A nanobody against ribosomal protein bL21

The nanobody in this study covers a stretch of β-strands and adjoining loops on large ribosomal subunit protein bL21, a surface where hydrophobic side chains lie among charged and polar ones. All structures are computed, and every effect described comes from a model's assessment of the interface, not from measurement.

The target sequence is MSYAIVQISGKQYKVSEGDKITVARLEAEEGETVKITDVLLASNGTDVKIGEPLVAGAEVSIRITEHNRAPKIRVAKFKSKSKYRKVNGHKQLQTLVEVIKIKA

The starting nanobody is QVQLVESGGGLVQAGGSLRLSCAASGAAFGVVIYTWFRQAPGKEREFVAAVFPDSNFKTYLPSVKGRFTISRDNAKNTVYLQMSSLKPEDTAVYYCGGFVSTQGNPYEIDRYWGQGTQVTVSS

Folding the sequences together gives this model.
């Protein structure tokens, strides 16, 4: 089975065609297909290309399915006092994508 | 938290052999893909070898194929590079690399590097 390791928005993901994965927020519109050229490794199950640092000519096509803020948000009213930073709001910006094609 | 530490480098005469080791720590579920890269003075880093989770699947830089053998011991979280028939052009700093899965997202993977070990092949 083909797979690749790609970099998207500063993070790396191991992906296969047909995967539906959550990645860091992308700037593309829902329904749009985006080509990812930051491919660190690509395998077709018998051969592998490893980037130095990137695999030249490789690309992974993904389709933007949904942009969301966070999975499973629960709204609860608590009278608890806790210190926290407002980091979760930005770090919870996510994009659901479907991996359409790995070209290596 | 994940650390890769190379050892086994040194000075060796042409035609000789050397075995590099790289121990991984802090990878709770092990290393998915181990790699070896090297960098000679004044040159860009180049791929040398990789071994995948199926330890029978390996790939090599063509110029070292037949002379170098990569292997992994998953119980020890260690990768090896057995180098034979060494040539002066194999002189470089050898870097261990690894791709390690995160626990939070099953698709997310991180790439780690060791600090390198010097291999010098004298003529």
């Amino acid at each position: 089975m083909s797979y690749a390791i790609v970099q998207i928005s500063g993070k790396q993901y191991k992906v296969s065609e047909g995967d539906k994965i959550t990645v860091a927020r992308l700037e593309a519109e829902e329904g749009e297909t985006v080509k990812i050229t930051d491919v660190l490794l690509a395998s077709n199950g018998t051969d592998v290309k490893i980037g130095e640092p990137l695999v030249a000519g490789a690309e992974v096509s993904i389709r933007i399915t949904e942009h969301n803020r966070a999975p499973k948000i629960r709204v609860a009213k608590f009278k608890s006092k806790s210190k926290y930073r407002k980091v979760n709001g930005h770090k919870q910006l996510q994009t659901l994508v479907e991996v359409i094609k790995i070209k290596a | 938290q994940v650390q890769l530490v190379e050892s086994g480098g040194g000075l060796v005469q042409a035609g000789g052999s050397l075995r590099l080791s790289c121990a991984a720590s802090g990878a709770a579920f092990g290393v998915v893909i181990y790699t070896w890269f090297r960098q000679a003075p004044g040159k860009e880093r180049e791929f040398v070898a990789a071994v995948f989770p199926d330890s029978n699947f390996k790939t090599y830089l063509p110029s070292v194929k037949g002379r170098f053998t990569i292997s992994r011991d998953n119980a020890k979280n260690t990768v090896y590079l057995q180098m034979s028939s060494l040539k002066p052009e194999d002189t470089a700093v050898y870097y261990c690399g690894g791709f390690v899965s995160t626990q939070g997202n099953p698709y997310e993977i991180d790439r780690y590097w060791g600090q390198g070990t010097q291999v010098t092949v004298s003529s």

Residues are numbered sequentially along each chain, not by an antibody scheme. At the start, the binder's CDR3 loop pairs its backbone with the target strand bearing Q12 and K14, while CDR2 and the framework cover target L41, V48 and I50. Each candidate mutates the template, the best binder so far, and is compared with it.

The first candidate combines I33→F, F99→Y, N105→P and Y107→S. Binder I33 grazes target Y3, I5 and L41, and F99 rests on target I5. N105 hydrogen-bonds to the backbone of target T22, while Y107 pairs with the backbone of target K14 and covers D19 and I21. The set is predicted to diminish binding and is dropped. No reliable arrangement of the complex emerges, so the loss cannot be traced to any one mutation.

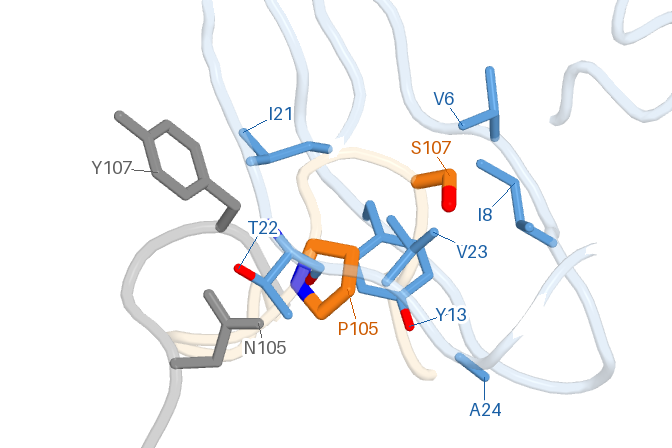
Y107→S and N105→P, overlaid on the template's pose near target Y13, I21 and T22, with old side chains gray, new ones orange and target residues blue. The close-ups each come from a single predicted structure, whose polar contacts are dashed; the discussion ignores those that don't recur across predictions.

F57→L alters a CDR2 residue that lies against target T46, D47 and V48. The mutation is predicted to boost binding and enters the template. Leucine keeps the contact with V48, the hydrophobic member of that group. A smaller, flexible side chain may fit beside this polar loop more easily than a rigid ring.

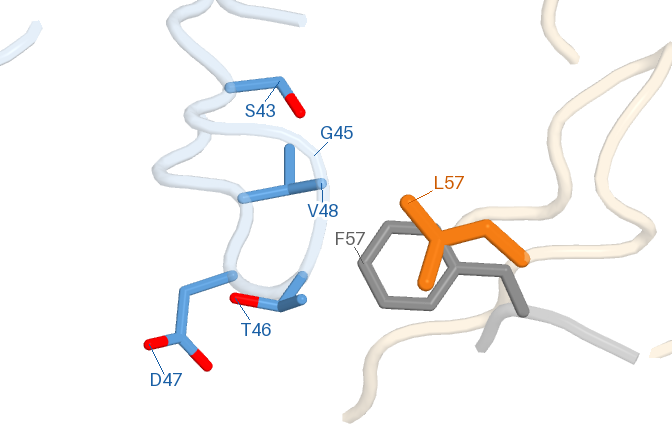
F57→L beside target T46, D47 and V48.

F52→L makes the same exchange at a CDR2 position touching target L41 and V48. A boost in binding is predicted, and L52 is carried forward. The leucine meets target Y3 and V48, while binder I33, A50 and L57 gain contact with target L41, I50 and T46, respectively. Removing the ring probably lets the surrounding surfaces settle closer together.

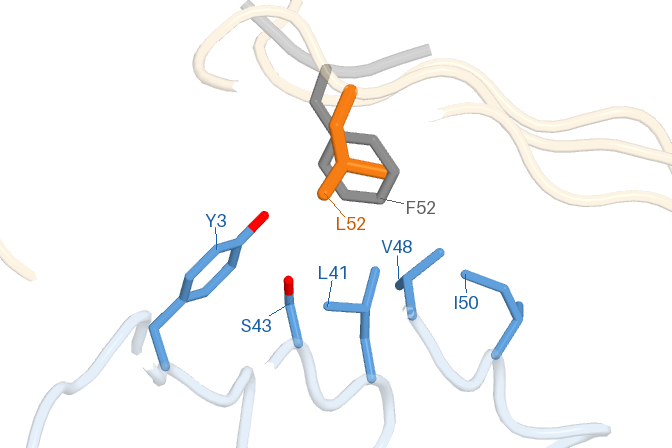
F52→L among target Y3, L41 and V48.

In CDR3, E108→L replaces a glutamate that forms a salt bridge with target K11 and leans on Y13. Predicted binding is essentially unchanged, and the template keeps E108. Leucine lies against both target residues, although binder L57 loses touch with target D47 and V48. Lysine has a long hydrocarbon stem, and nonpolar contact with it may make up for the lost charge pair.

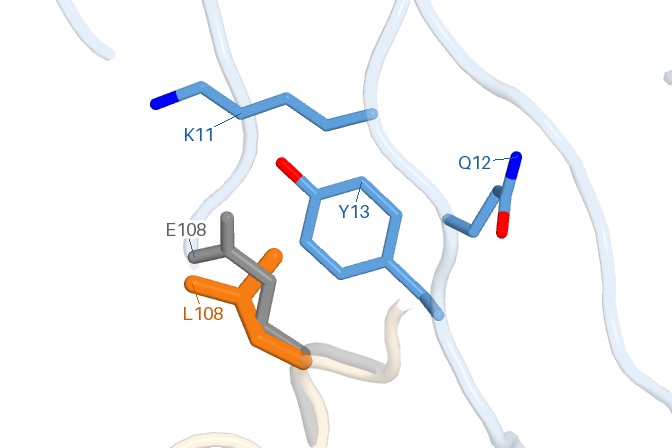
E108→L next to target K11 and Y13.

Y107→H changes the residue that pairs with the backbone of target K14 and covers D19 and I21. This is predicted to diminish binding, and it is not kept. Histidine preserves those contacts and adds a hydrogen bond to the K14 backbone, but binder E108 loses its salt bridge to target K11, and I109 slips off target Y13. The cost seems to fall on the neighbors in this version of the loop.

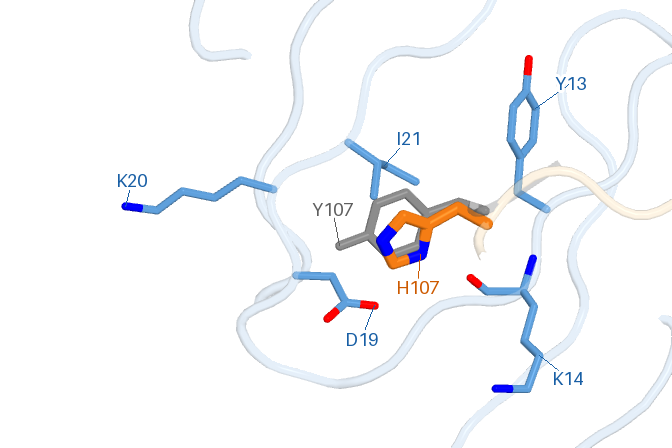
Y107→H near target K14, D19 and I21.

The next candidate joins L57→T, Y107→R, E108→P and I109→Y. Binder L57 touches target T46 through V48, and Y107 and E108 make the contacts just described. I109 pairs with the backbone of target Q12 and nestles among I5, Y13 and K14. Binding is predicted to diminish, so the template stands. The nanobody docks differently, with T57 at target K14, R107 in a salt bridge with target D38, and Y109 at target Q7, Q12 and L40. Proline lacks an amide hydrogen and suits strands poorly, so it may disturb the pairing, though its effect is not isolated.

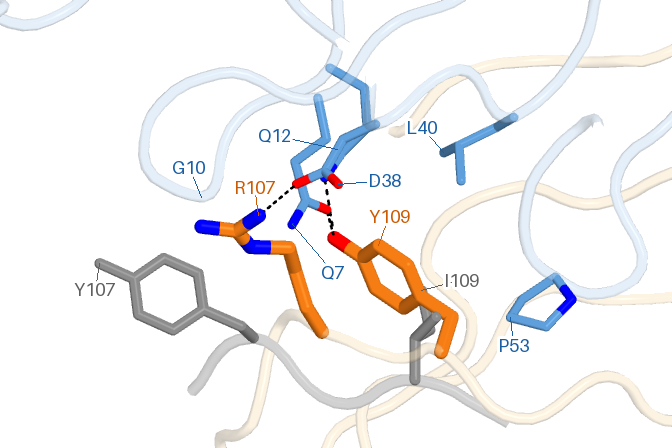
I109→Y and Y107→R near target Q7, Q12, D38 and L40, with the template overlaid on the candidate's pose.

D54→I puts a hydrophobic side chain in place of a CDR2 aspartate that only brushes target Y3. The model predicts diminished binding, and D54 stays. Isoleucine finds no lasting partner, although binder V32 gains contact with target Y3 and K14, and F99 with target L41. These contacts do not explain the loss; an exposed, branched side chain may simply suit the loop less well.

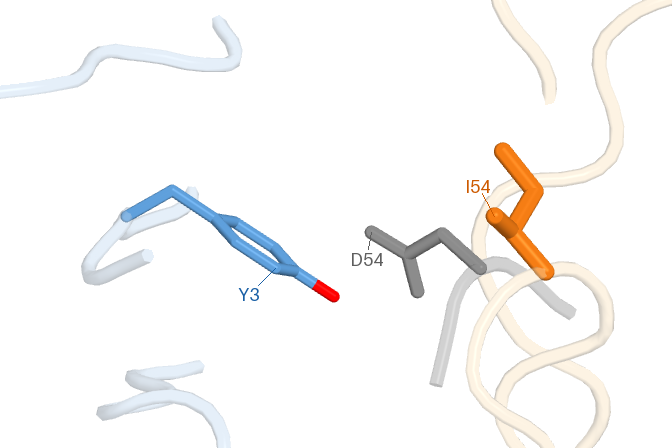
D54→I near target Y3.

Another candidate carries I33→V, N105→D, Y107→H and I109→L. Binder I33 touches target L41, N105 bonds to the backbone of target T22, and Y107 and I109 pair with target K14 and Q12. Together they leave predicted binding about level and are not adopted. V33 still meets L41, and H107 and L109 preserve the pairing, but D105 loses T22 and L109 no longer covers target Y13. Binder F99 gains contact with target Q12. Something in the set apparently offsets the cost of histidine alone.

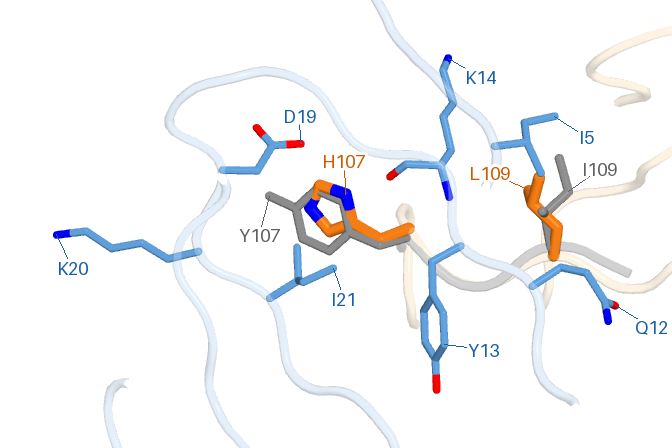
Y107→H and I109→L along target Q12, Y13 and K14.

F99→W, Y107→H, E108→L and I109→L are then tried together. Binder F99 touches only target I5, while the other three line the target strand from K11 to K14, with E108 supplying the salt bridge. The combination is predicted to boost binding, and all four mutations join the template. W99 spreads over target I5, L40 and L41 and hydrogen-bonds to Q12. H107 and L109 maintain the backbone pairing, and L108 lies against target K11 and Y13. Tryptophan is a plausible contributor, since its broad ring can cover a hydrophobic patch while its NH donates a hydrogen bond, but no candidate tests it alone. With leucine at 108, there is also no salt bridge for histidine to disrupt.

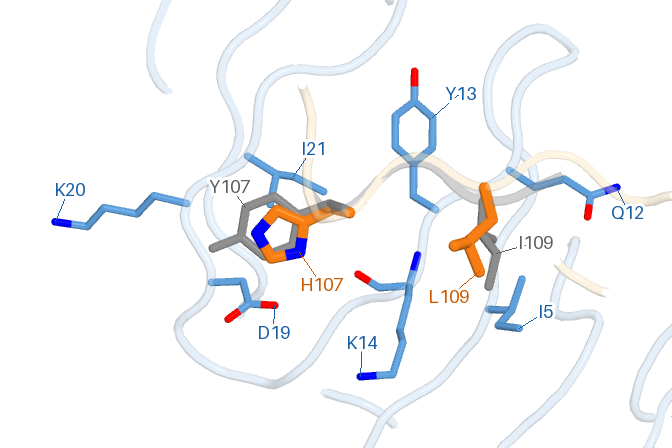
Y107→H and I109→L beside target I5, Q12, K14 and I21.

L108→F enlarges the side chain resting on target K11 and Y13. It is predicted to diminish binding sharply and is discarded. Phenylalanine keeps only Y13, and binder N105 loses its bond to target T22. The ring is probably too bulky or rigid for a site that accepts both glutamate and leucine.

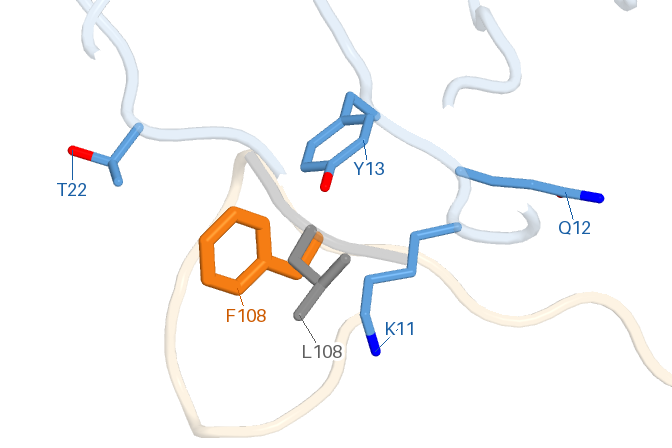
L108→F near target K11, Y13 and T22.

L57→F restores the original ring where the binder's leucine now touches target T46. Diminished binding is predicted, and L57 remains. The ring shifts to target G45, and the bond from binder N105 to target T22 is again lost. Leucine has now been favored over phenylalanine in two backgrounds, supporting the idea that this loop prefers the smaller partner.

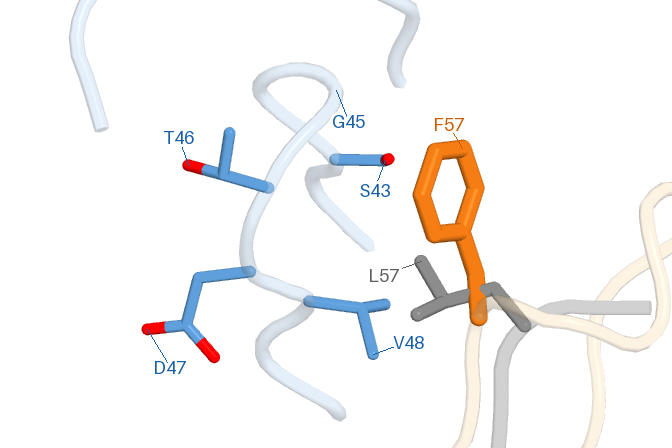
L57→F beside target G45 and T46.

K58→T affects a CDR2 residue with no persistent target contact. Predicted binding hardly moves, and the template is retained. Threonine just reaches target V48, and binder L57 gains target G45, but such peripheral contacts seem to count for little.

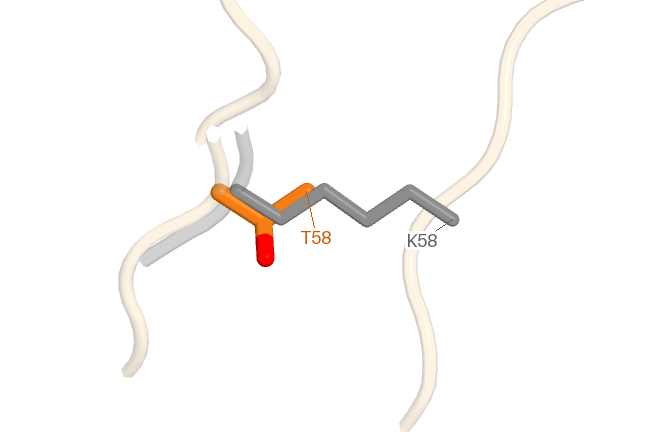
K58→T, with no target residue near enough to be drawn.

I33→V shortens the CDR1 side chain that meets target L41. No appreciable change in binding is predicted, so I33 stays. Valine reaches L41 too, suggesting that either branched residue serves. Binder N105 loses its bond to target T22 here without evident cost, so that loss alone is unlikely to explain the results with F108 and F57.

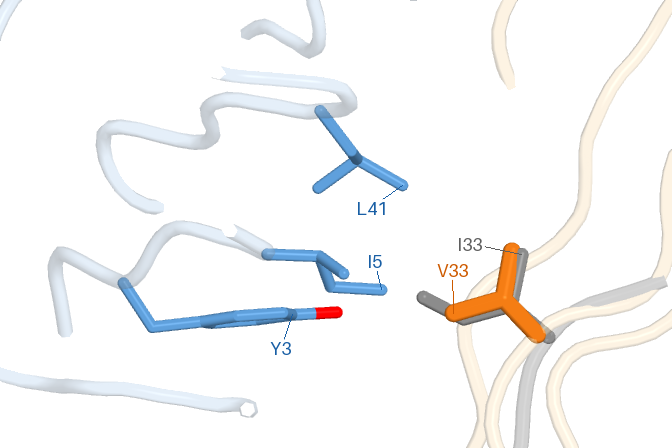
I33→V near target Y3, I5 and L41.

S55→N exchanges small polar residues at a CDR2 position that makes no regular contact with the target. The mutation is predicted to be neutral for binding and is left out. Asparagine also stays clear of the target, which probably explains the indifference.

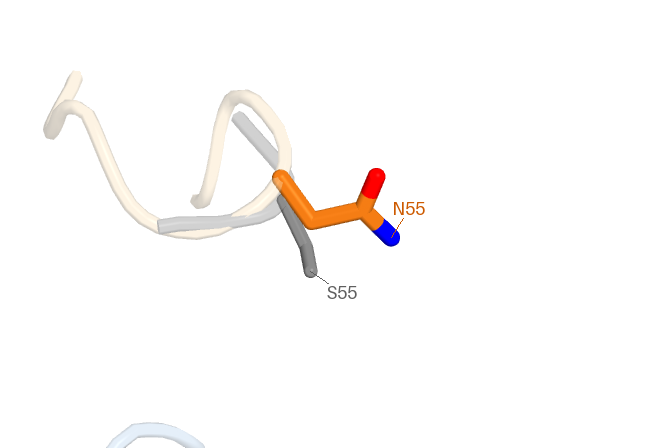
S55→N, with no target residue within drawing range.

L52→I, N105→F, L108→V and L109→I come as a group. Binder L52 touches target Y3 and V48, N105 bonds to target T22, L108 covers target K11 and Y13, and L109 meets target I5 and K14. The group is predicted to diminish binding and is set aside. I52 keeps only V48, though binder V32 picks up Y3, and F105 finds no steady partner. V108 merely skims target Q12 and Y13, while I109 retains the backbone pairing and trades K14 for Q12 and Y13. Side chains that branch next to the backbone may lack leucine's reach at 52 and 108, but the effects cannot be separated.

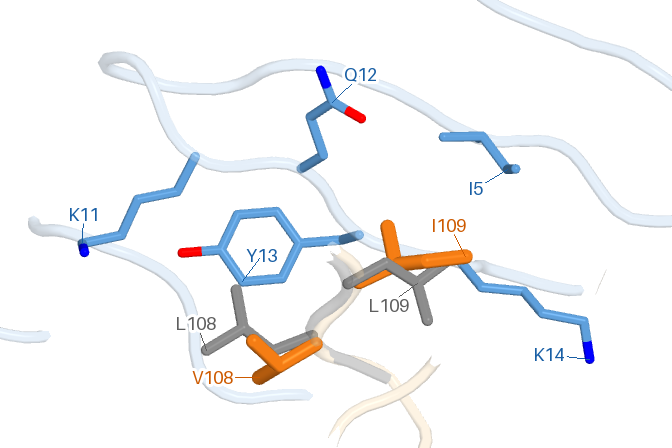
L109→I and L108→V along target I5, K11, Q12 and Y13.

P53→V replaces a CDR2 proline in faint contact with target Y3. Binding is predicted to stay much the same, and the proline is kept. Valine makes no stable contact, binder I33 and L57 gain target Y3 and G45, and N105 lets go of target T22. The position appears marginal to recognition.

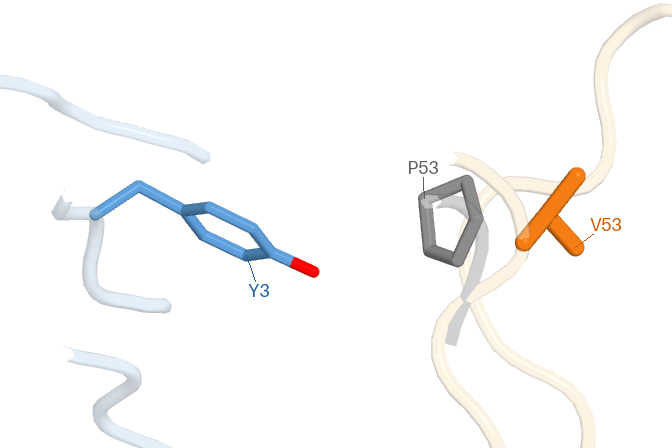
P53→V near target Y3.

A further candidate combines D54→E, L57→A, W99→F and L108→E. Binder D54 has no steady contact in this template, L57 touches target T46, W99 covers target I5, L40 and L41 and bonds to Q12, and L108 meets target K11 and Y13. The prediction is diminished binding, and the template holds. E54 comes just within reach of target K14, and A57 retains only a trace of contact with the target loop. F99 touches I5, Q12 and L40 but gives up L41 and the hydrogen bond, while E108 meets Y13 without regaining its salt bridge. Thinner coverage at several sites is a likely cause.

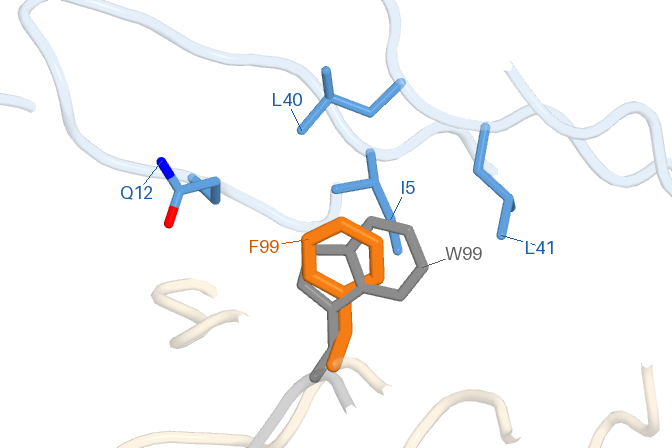
W99→F among target I5, Q12, L40 and L41.

L57→I, H107→V, L108→D and L109→A change the binder's contact with target T46 and the three residues running along target K11 to K14. Predicted binding is greatly diminished, and none is kept. The nanobody takes another position, with I57 on target K14, V107 grazing target L54, and D108 and A109 without steady partners. Backbone pairing probably needs support from side chains large enough to cover the neighboring surface.

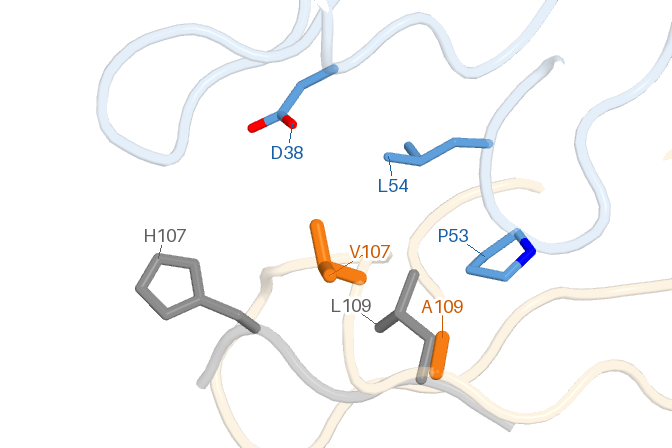
H107→V and L109→A near target D38, P53 and L54, with the template overlaid on the candidate's pose.

L57→F, W99→Q, L108→R and L109→F alter the residues that meet, in turn, target T46, the I5, L40 and L41 patch, K11 and Y13, and I5 and K14. This set is predicted to diminish binding severely and is not adopted. The complex rearranges: F57 moves to target I5 and K14, Q99 bonds to the backbone of target L40 and P53, and F109 lies among target Q7, D38, L40, P53 and L54. R108 has no stable contact. Lost hydrophobic cover at 99, a positive charge facing target K11 and crowding at 109 could each disfavor the original arrangement.

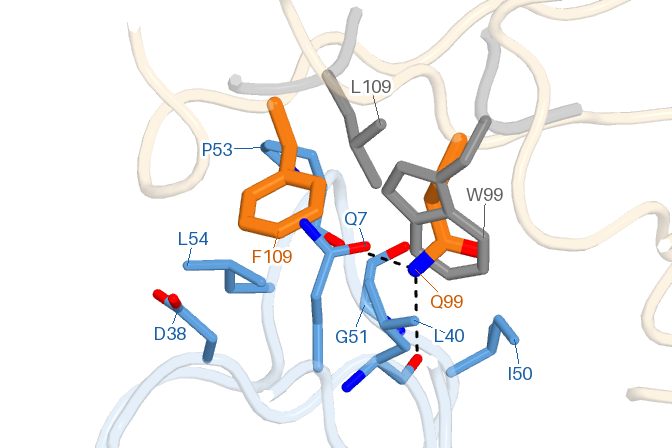
L109→F and W99→Q near target Q7, L40 and P53, with the template overlaid on the candidate's pose.

The best design overall carries F52→L, F57→L, F99→W, Y107→H, E108→L and I109→L. Its interface is modelled with confidence, and it is predicted to bind far better than the starting nanobody.

Its sequence is QVQLVESGGGLVQAGGSLRLSCAASGAAFGVVIYTWFRQAPGKEREFVAAVLPDSNLKTYLPSVKGRFTISRDNAKNTVYLQMSSLKPEDTAVYYCGGWVSTQGNPHLLDRYWGQGTQVTVSS

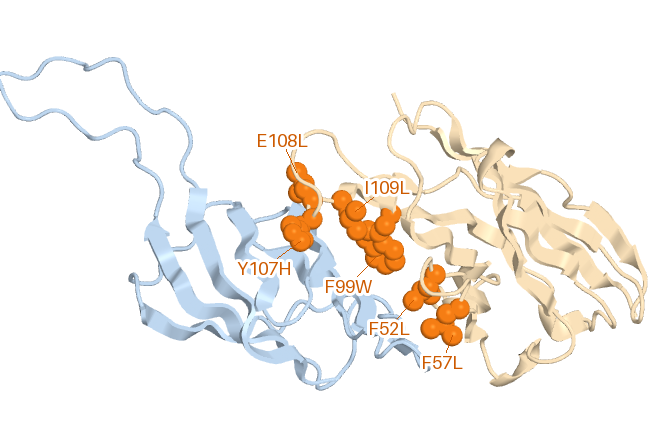
The complete final complex, with the target pale blue, the binder pale orange and the side chains that differ from the start shown as orange spheres.

On this target, the predictions favor a CDR3 that pairs its backbone with target Q12 and K14 and shields the surface alongside. That means a ring at binder 107 over target D19 and I21, leucine or isoleucine at 109 against target I5, and leucine at 108 across target K11 and Y13, where glutamate does as well in an earlier template. Tryptophan at 99 covers target I5, L40 and L41 and bonds to Q12. Both it and H107 are supported only as part of a combination, and histidine introduced alone is unfavorable.

In CDR2, the predictions favor leucine over phenylalanine at 52, against target Y3 and V48, and at 57, beside target T46. Isoleucine or valine at binder 33 serves for target L41, while binder F37, F47 and A50 cover target I50 and T59 covers target V48. The mutations tried at 53, 55 and 58 make little difference, and the bond from binder N105 to target T22 appears dispensable. The changes to avoid are phenylalanine at 108, isoleucine at 54, and wholesale replacement of the paired CDR3 segment with much smaller, much bulkier or strand-breaking residues.